The target is a Sel1 repeat family protein from Fusicatenibacter faecihominis.

Target sequence: MGDMYANGQLGEPDYSKAIELYKQAANNEYGLAMLRLGRTYENGWYDTEINLEEALKWYQLAADQDYDWAQECVDRVESALQNAAEDS

Starting minibinder: SNLERKKKRLVKKARKIIDVLIDLLAELKKLPGATKKLVNQIMDKIFSLESLISNAKKKPAKEAIKELKKIIKKEKKVEKFIKKAIKKAKQ

Computed backbone of the complex, before any changes:
């Protein structure tokens, strides 16, 4: 039956705590933390499922804080979302 | 000033290298030979470099330039590390 049925391992992803800490920091208006959440969801880092809509949310929040790096990330993800919508 | 212009240029260069590292990591993740531990180690290196760039940008231009040059050297070492990891993962 393999190791995939070890309930503790399935119920505690190794990286969910890191994501929670980034979300907590982002809610305290840290533009870098918001950028990191965007990258995590855009690229599927730390066992996170890729979610371009969530990535855009975090990149837009970073851009709203005048974090100058974030706008390039917003533009990239908006283009990717447009391409995905055209395919559906 | 000339120093402020140079600082701005080095920040932009360091950030563009981060984008290169992210693209290389995406390539590595697609390979069956890449372990989850290796990929996460590289993610942590990239986030650490981003923090260093952010902190250097807050400093006066002369000090920031010295730090950004060190950061760019570190970024190039990580780039070489990822490229070696990609070659190994393809075997």
């Amino acid at each position: 039956m393999g190791d995939m049925y070890a309930n503790g391992q399935l119920g505690e992803p190794d990286y969910s705590k890191a994501i929670e800490l980034y979300k907590q920091a982002a809610n305290n208006e840290y533009g870098l933390a918001m950028l990191r959440l965007g990258r995590t969801y855009e690229n599927g880092w730390y066992d996170t499922e890729i979610n371009l809509e969530e990535a855009l949310k975090w990149y837009q929040l970073a851009a709203d804080q005048d974090y100058d790096w974030a706008q390039e990330c917003v533009d990239r993800v908006e283009s990717a979302l447009q391409n995905a919508a055209e395919d559906s | 000033s000339n120093l402020e212009r140079k600082k701005k240029r080095l920040v932009k260069k360091a950030r563009k290298i981060i984008d290169v590292l992210i693209d290389l990591l995406a390539e590595l993740k697609k390979l069956p030979g890449a372990t989850k531990k290796l990929v996460n180690q590289i993610m942590d290196k990239i986030f650490s470099l981003e923090s260093l760039i952010s902190n250097a940008k807050k400093k006066p231009a002369k000090e920031a330039i010295k730090e950004l040059k060190k950061i760019i050297k570190k970024e190039k070492k990580v780039e070489k590390f990822i490229k070696k990891a990609i070659k190994k993962a393809k075997q």

All structures here are computed, and each reported effect rests on a model's assessment of the interface, not on measurement.

## Step 1: I22E/D44S

I22E/D44S is expected to hurt relative to the starting design, our first reference. Binder I22, in helix 1, packs against target R39 and W45, while binder D44, in helix 2, hydrogen-bonds to target Y46. The variant cannot be placed reliably. A charge beside the tryptophan ring may be costly, as may shortening the hydrogen-bond partner.

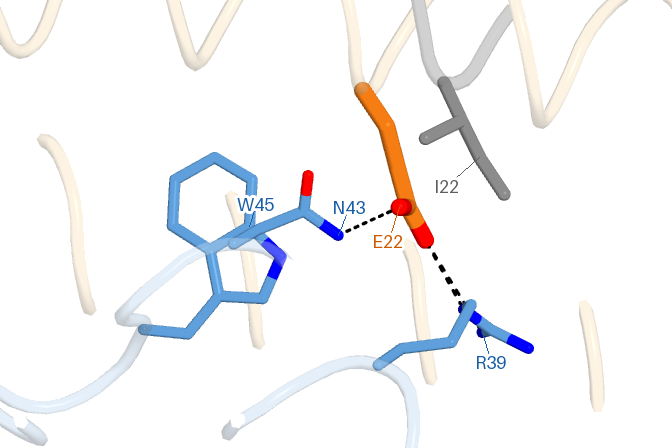
I22E near target R39, N43 and W45, with the old side chain gray, the new one orange and target residues blue. These views use one predicted model apiece and draw its polar contacts as dashes; some don't hold up in repeat predictions, and the text doesn't count them.

## Step 2: K29Y/M43F

K29Y/M43F gives a predicted loss. In the reference, binder K29 hydrogen-bonds to the backbone of target N43 and G44, and binder M43 lies against target W45 and Y46. The new binding mode is uncertain, but rigid rings may fit this part of the target less readily than flexible chains.

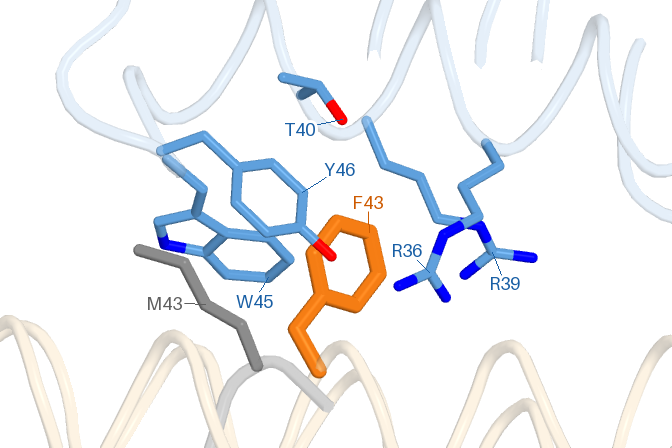
M43F near target T40, W45 and Y46.

## Step 3: L25Y/E50K

With L25Y/E50K, the binder is predicted to bind much more weakly. Its L25 rests on target W45, and its E50 touches target W69 and forms a salt bridge with R39. No dependable pose emerges. Lysine would bring a like charge toward that arginine, and tyrosine may crowd the tryptophan.

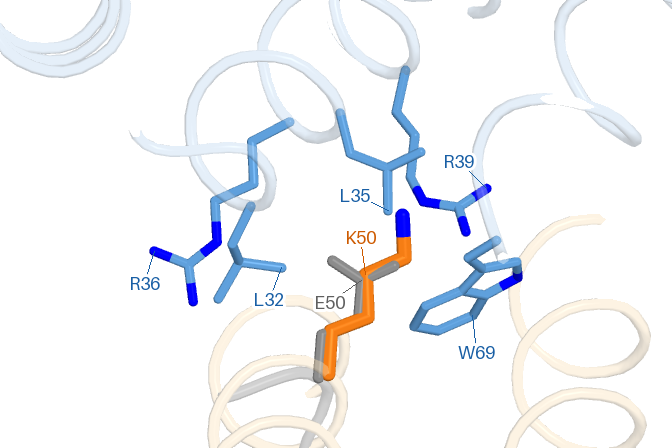
E50K, overlaid on the reference pose, near target R36, R39 and W69.

## Step 4: R15Q/F47Q

R15Q/F47Q is expected to hurt. Binder R15 pairs with target D68 and leans on W69, while binder F47 sits among target Y22, R36, W45 and Y46. Although the model cannot settle on an arrangement, the glutamines remove both a positive charge and a broad nonpolar surface, and either could matter.

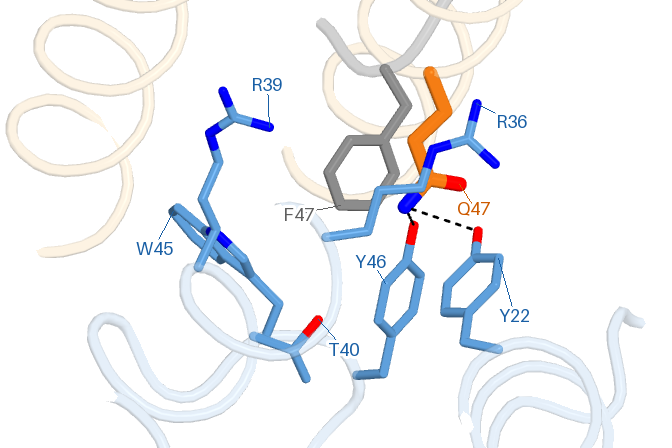
F47Q near target Y22, R36, W45 and Y46.

## Step 5: F47D/E50W

A large predicted loss follows F47D/E50W. Aspartate would put a charge among the target aromatics that binder F47 touches, and tryptophan replaces E50's salt bridge to target R39 with a bulky ring. Without a trustworthy pose, these remain possible causes.

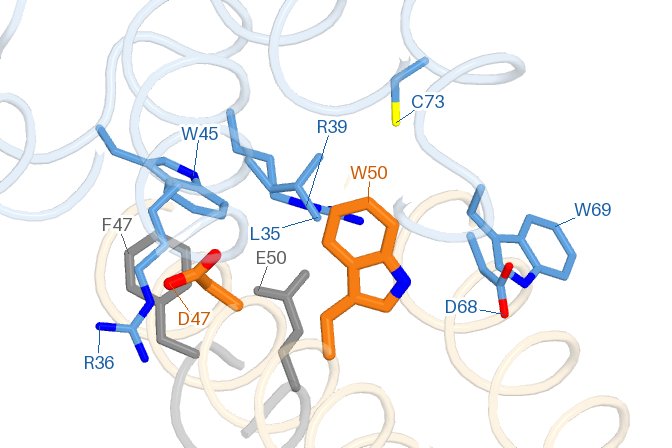
F47D/E50W near target R36, R39, W45 and W69.

## Step 6: R15V/I46L

The R15V/I46L variant is predicted to bind more weakly. Valine cannot keep binder R15's salt bridge to target D68, and leucine reshapes the side chain at binder position 46, which lies against target W45. The lost charge is a plausible cause, but the docking is uncertain and the edits are not separated.

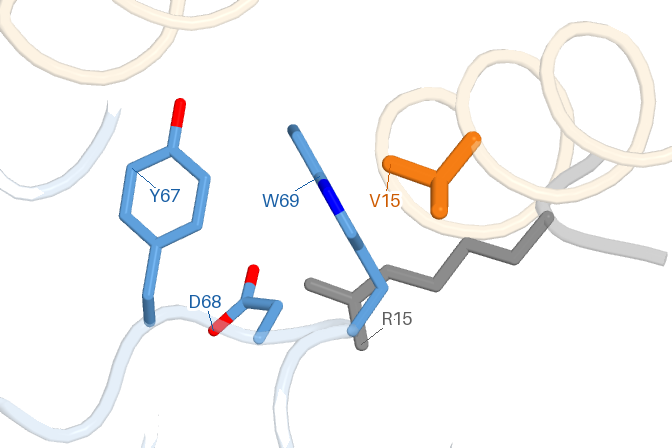
R15V near target Y67, D68 and W69.

## Step 7: M43H/D44G

M43H/D44G also brings a predicted loss. Histidine is more polar than the methionine covering target W45 and Y46. Glycine removes the binder side chain bonded to target Y46 and may loosen helix 2. The resulting contacts cannot be read with confidence.

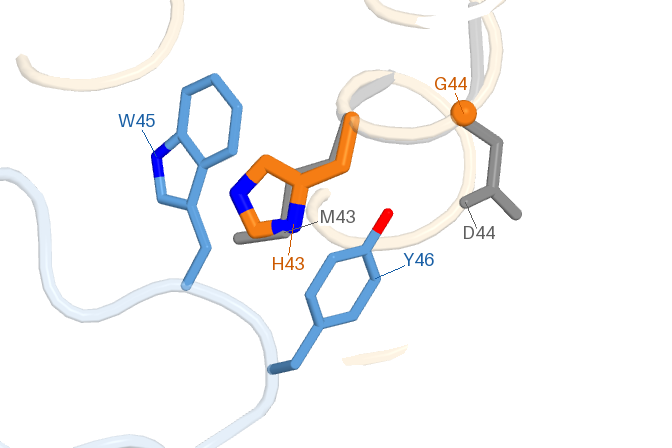
M43H/D44G, overlaid on the reference pose, near target W45 and Y46.

## Step 8: I22L/K29Y

I22L/K29Y is expected to hurt badly. Leucine keeps binder position 22 nonpolar but changes the shape presented to target R39 and W45, while tyrosine again removes the amine that reaches the target backbone. No clear pose shows which matters more.

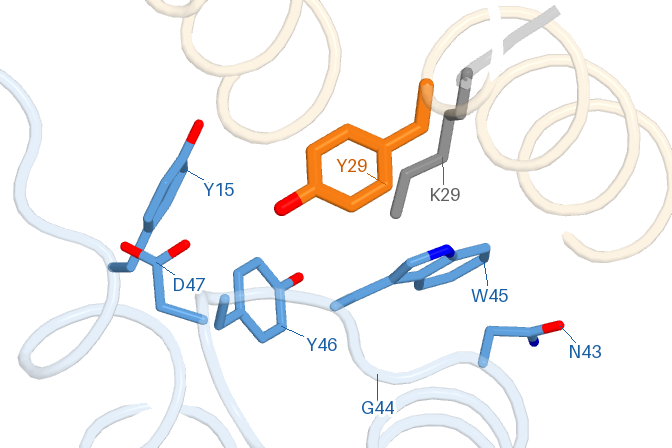
K29Y near target N43, G44 and W45.

## Step 9: E50M/S54D

E50M/S54D yields a predicted gain and becomes the reference. Binder M50 gives up the salt bridge to target R39 but still packs against R39 and W69, and now reaches L32 and L35. This suggests that the site suits a flexible nonpolar chain. Where binder S54 only grazed the target, D54 lies against Y67 and hydrogen-bonds to it.

Elsewhere, binder D19 takes over the pairing with target R39, binder K57 pairs with target D68, and binder S51 loses its hydrogen bond to target R36. Neither edit can be credited alone.

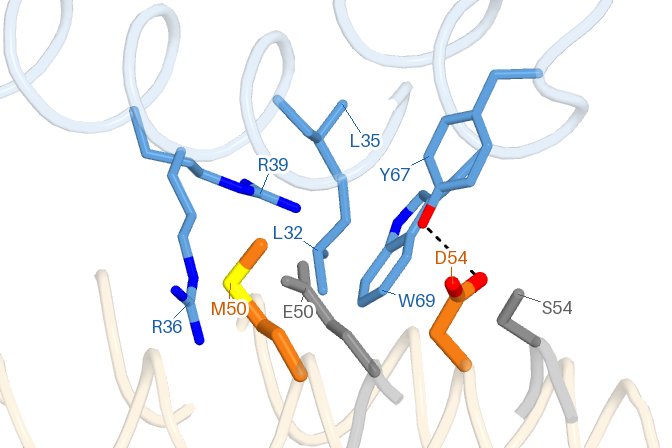
E50M/S54D near target L32, L35, R39, Y67 and W69.

## Step 10: M43I/F47L

M43I/F47L is predicted to weaken binding greatly. Both binder positions face target W45 and Y46, and both stay nonpolar, yet the model finds no convincing placement. Shape may therefore matter here as well as hydrophobicity.

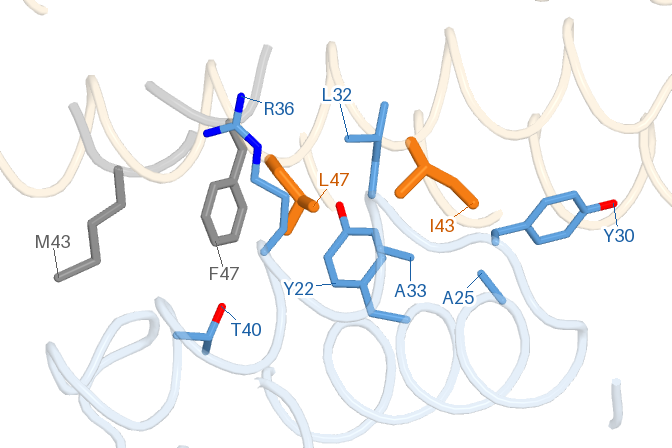
M43I/F47L with target Y22, L32, R36 and T40.

## Step 11: I22N/F47L

For I22N/F47L, the result is a large predicted loss. Asparagine puts a polar amide where binder I22 meets target R39 and W45, and leucine may cover the site of binder F47 poorly. The pose is unresolved, and leucine's own effect remains unknown.

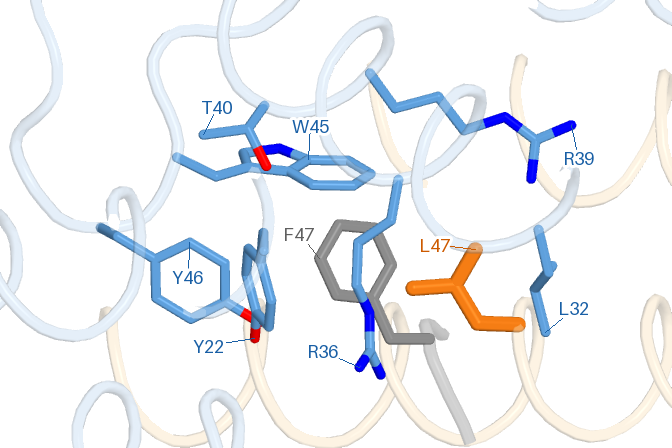
F47L near target Y22, R36, W45 and Y46.

## Step 12: M43V/S51A

The binder carrying M43V/S51A is predicted to bind more tightly, and it becomes the reference. Its V43 keeps methionine's packing against target W45 and Y46, while A51, like the serine, only brushes target L32 and R36. Binder N40 now touches target Y46, and binder I46 leaves target W45.

These small shifts do not clearly explain the gain. Alanine may stabilize the helix, and compact valine may be sufficient beside the rings.

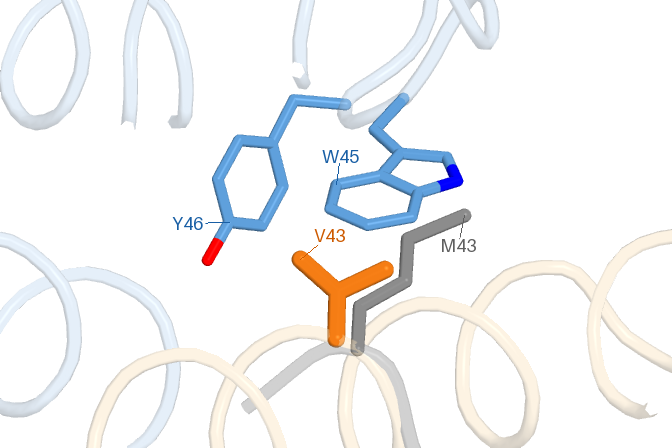
M43V beside target W45 and Y46.

## Step 13: I22A/V43G

I22A/V43G is expected to hurt. Binder A22 now makes only glancing contact with target R39, N43 and W45, and binder G43 scarcely reaches target W45 and Y46. New polar contacts appear, including a salt bridge from binder D19 to target R76 and hydrogen bonds from binder N40 and D44 to target Y46. They apparently cannot make up for the lost packing.

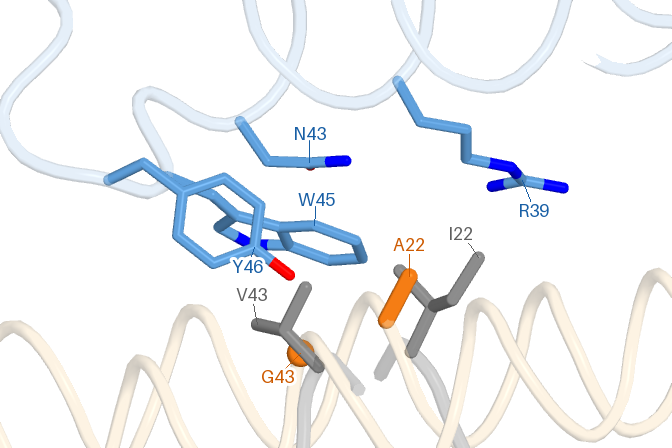
I22A/V43G near target R39, N43, W45 and Y46.

## Step 14: R15E/F47D

R15E/F47D produces a large predicted loss. Glutamate would turn binder R15's attraction to target D68 into repulsion, and aspartate again replaces F47 with a charge in largely aromatic surroundings. Both explanations are tentative because the complex is poorly defined.

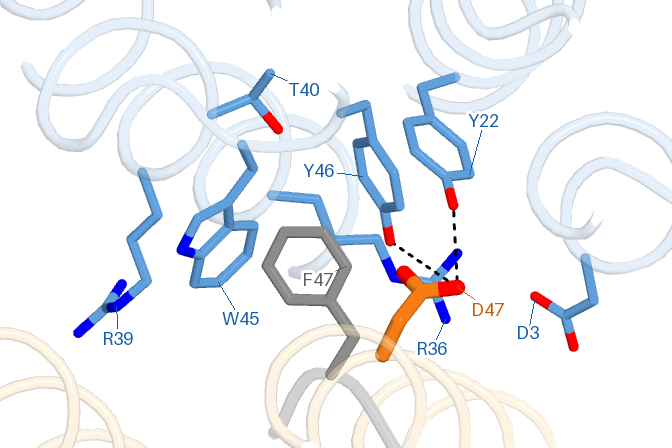
F47D near target Y22, R36, W45 and Y46.

## Step 15: T35S/F47M

T35S/F47M is expected to help, and both edits are carried into the reference. Binder position 35, in a loop, has no steady target contact before or after. Binder M47 keeps the packing against target R36 and W45 and has a backbone hydrogen bond with R36, but loses phenylalanine's contacts with Y22 and Y46. Binder M50 now also reaches target R36, while binder N40 leaves target Y46.

An unbranched chain may settle against the arginine better than a ring or branched leucine, although the loop edit could contribute indirectly.

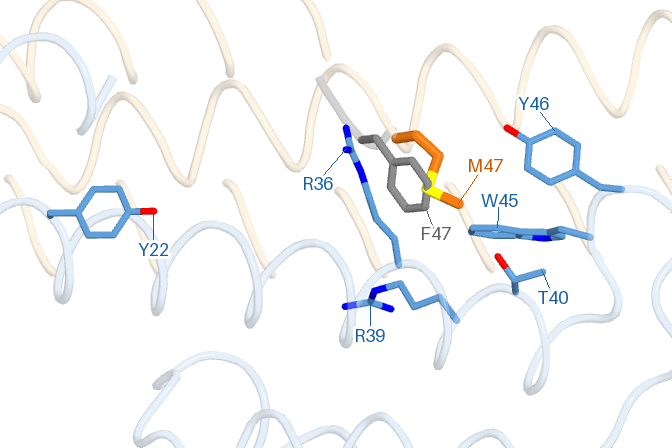
F47M near target Y22, R36, W45 and Y46.

## Step 16: I18F/K29Y

With I18F/K29Y, predicted binding is much weaker. Phenylalanine may be too large where binder I18 meets target W69, though no reliable pose confirms a clash. Every variant containing K29Y has fared worse, which hints that lysine's bonds to the target backbone matter, but that edit is never tested alone.

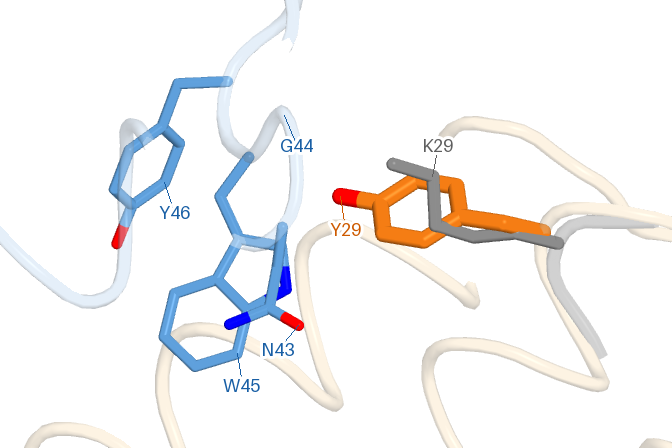
K29Y, overlaid on the reference pose, near target N43, G44 and W45.

## Step 17: D44I/A51L

D44I/A51L gives a predicted loss. Binder I44 trades the hydrogen bond to target Y46 for packing against A6, N7 and Y46, and binder L51 presses on target L32, which alanine only skimmed. Binder N40 gains a hydrogen bond to target Y15, but binder M50 loses touch with target R36. The added bulk may shift helix 2 away from a better fit.

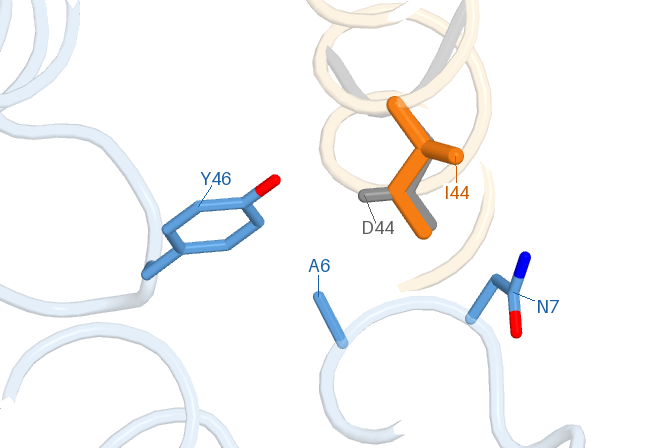
D44I near target A6, N7 and Y46, with the old binder overlaid on the new pose.

## Step 18: S48L/D54K

S48L/D54K is expected to hurt substantially. Leucine enlarges binder position 48, which lies just within reach of target R36, and lysine replaces the carboxylate bonded to target Y67. The variant has no well-defined pose, but losing that hydrogen-bond acceptor is a plausible cost.

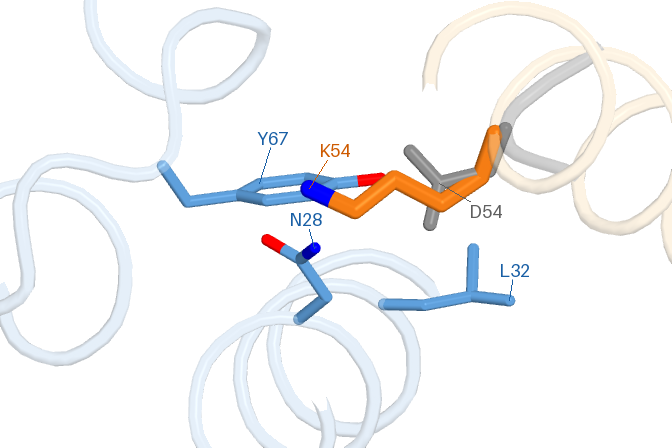
D54K, overlaid on the reference pose, near target N28, L32 and Y67.

## What the target wants

The best design is the reference from step 15. It carries T35S/M43V/F47M/E50M/S51A/S54D, has a confidently modelled interface, and is predicted to bind much more tightly than the starting design.

Final sequence: SNLERKKKRLVKKARKIIDVLIDLLAELKKLPGASKKLVNQIVDKIMSLMALIDNAKKKPAKEAIKELKKIIKKEKKVEKFIKKAIKKAKQ

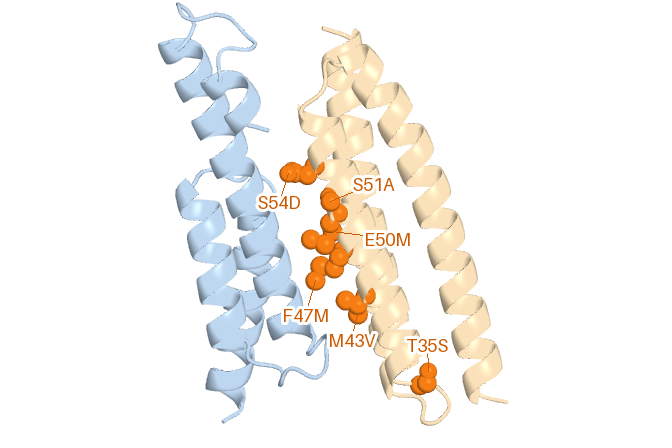
The final complex, with the target pale blue, the binder pale orange and side chains that differ from the start as orange spheres.

Because the edits come in pairs, preferences at single positions are inferences. The predictions favor a nonpolar core of moderate-sized side chains. Binder I22, L25, V43 and M47 cover target W45, and binder I18 meets target W69. Flexible methionines suit binder positions 47 and 50, the latter spanning target L32, L35, R36, R39 and W69.

Around this core, the predictions favor matched polar groups. Binder R15 and K57 pair with target D68, and binder D19 with target R39. Binder K29 bonds to the target backbone at N43 and G44, while binder D44 and D54 bond to target Y46 and Y67. A small residue appears to suit binder position 51.

The predictions argue against polar or charged side chains at binder positions 22, 43 and 47, against trimming 22 and 43 until they lose their packing, and against charge reversals at 15, 50 and 54. They also disfavor new aromatic rings at 18, 25, 29, 43 and 50, and even swaps between similar nonpolar residues call for caution.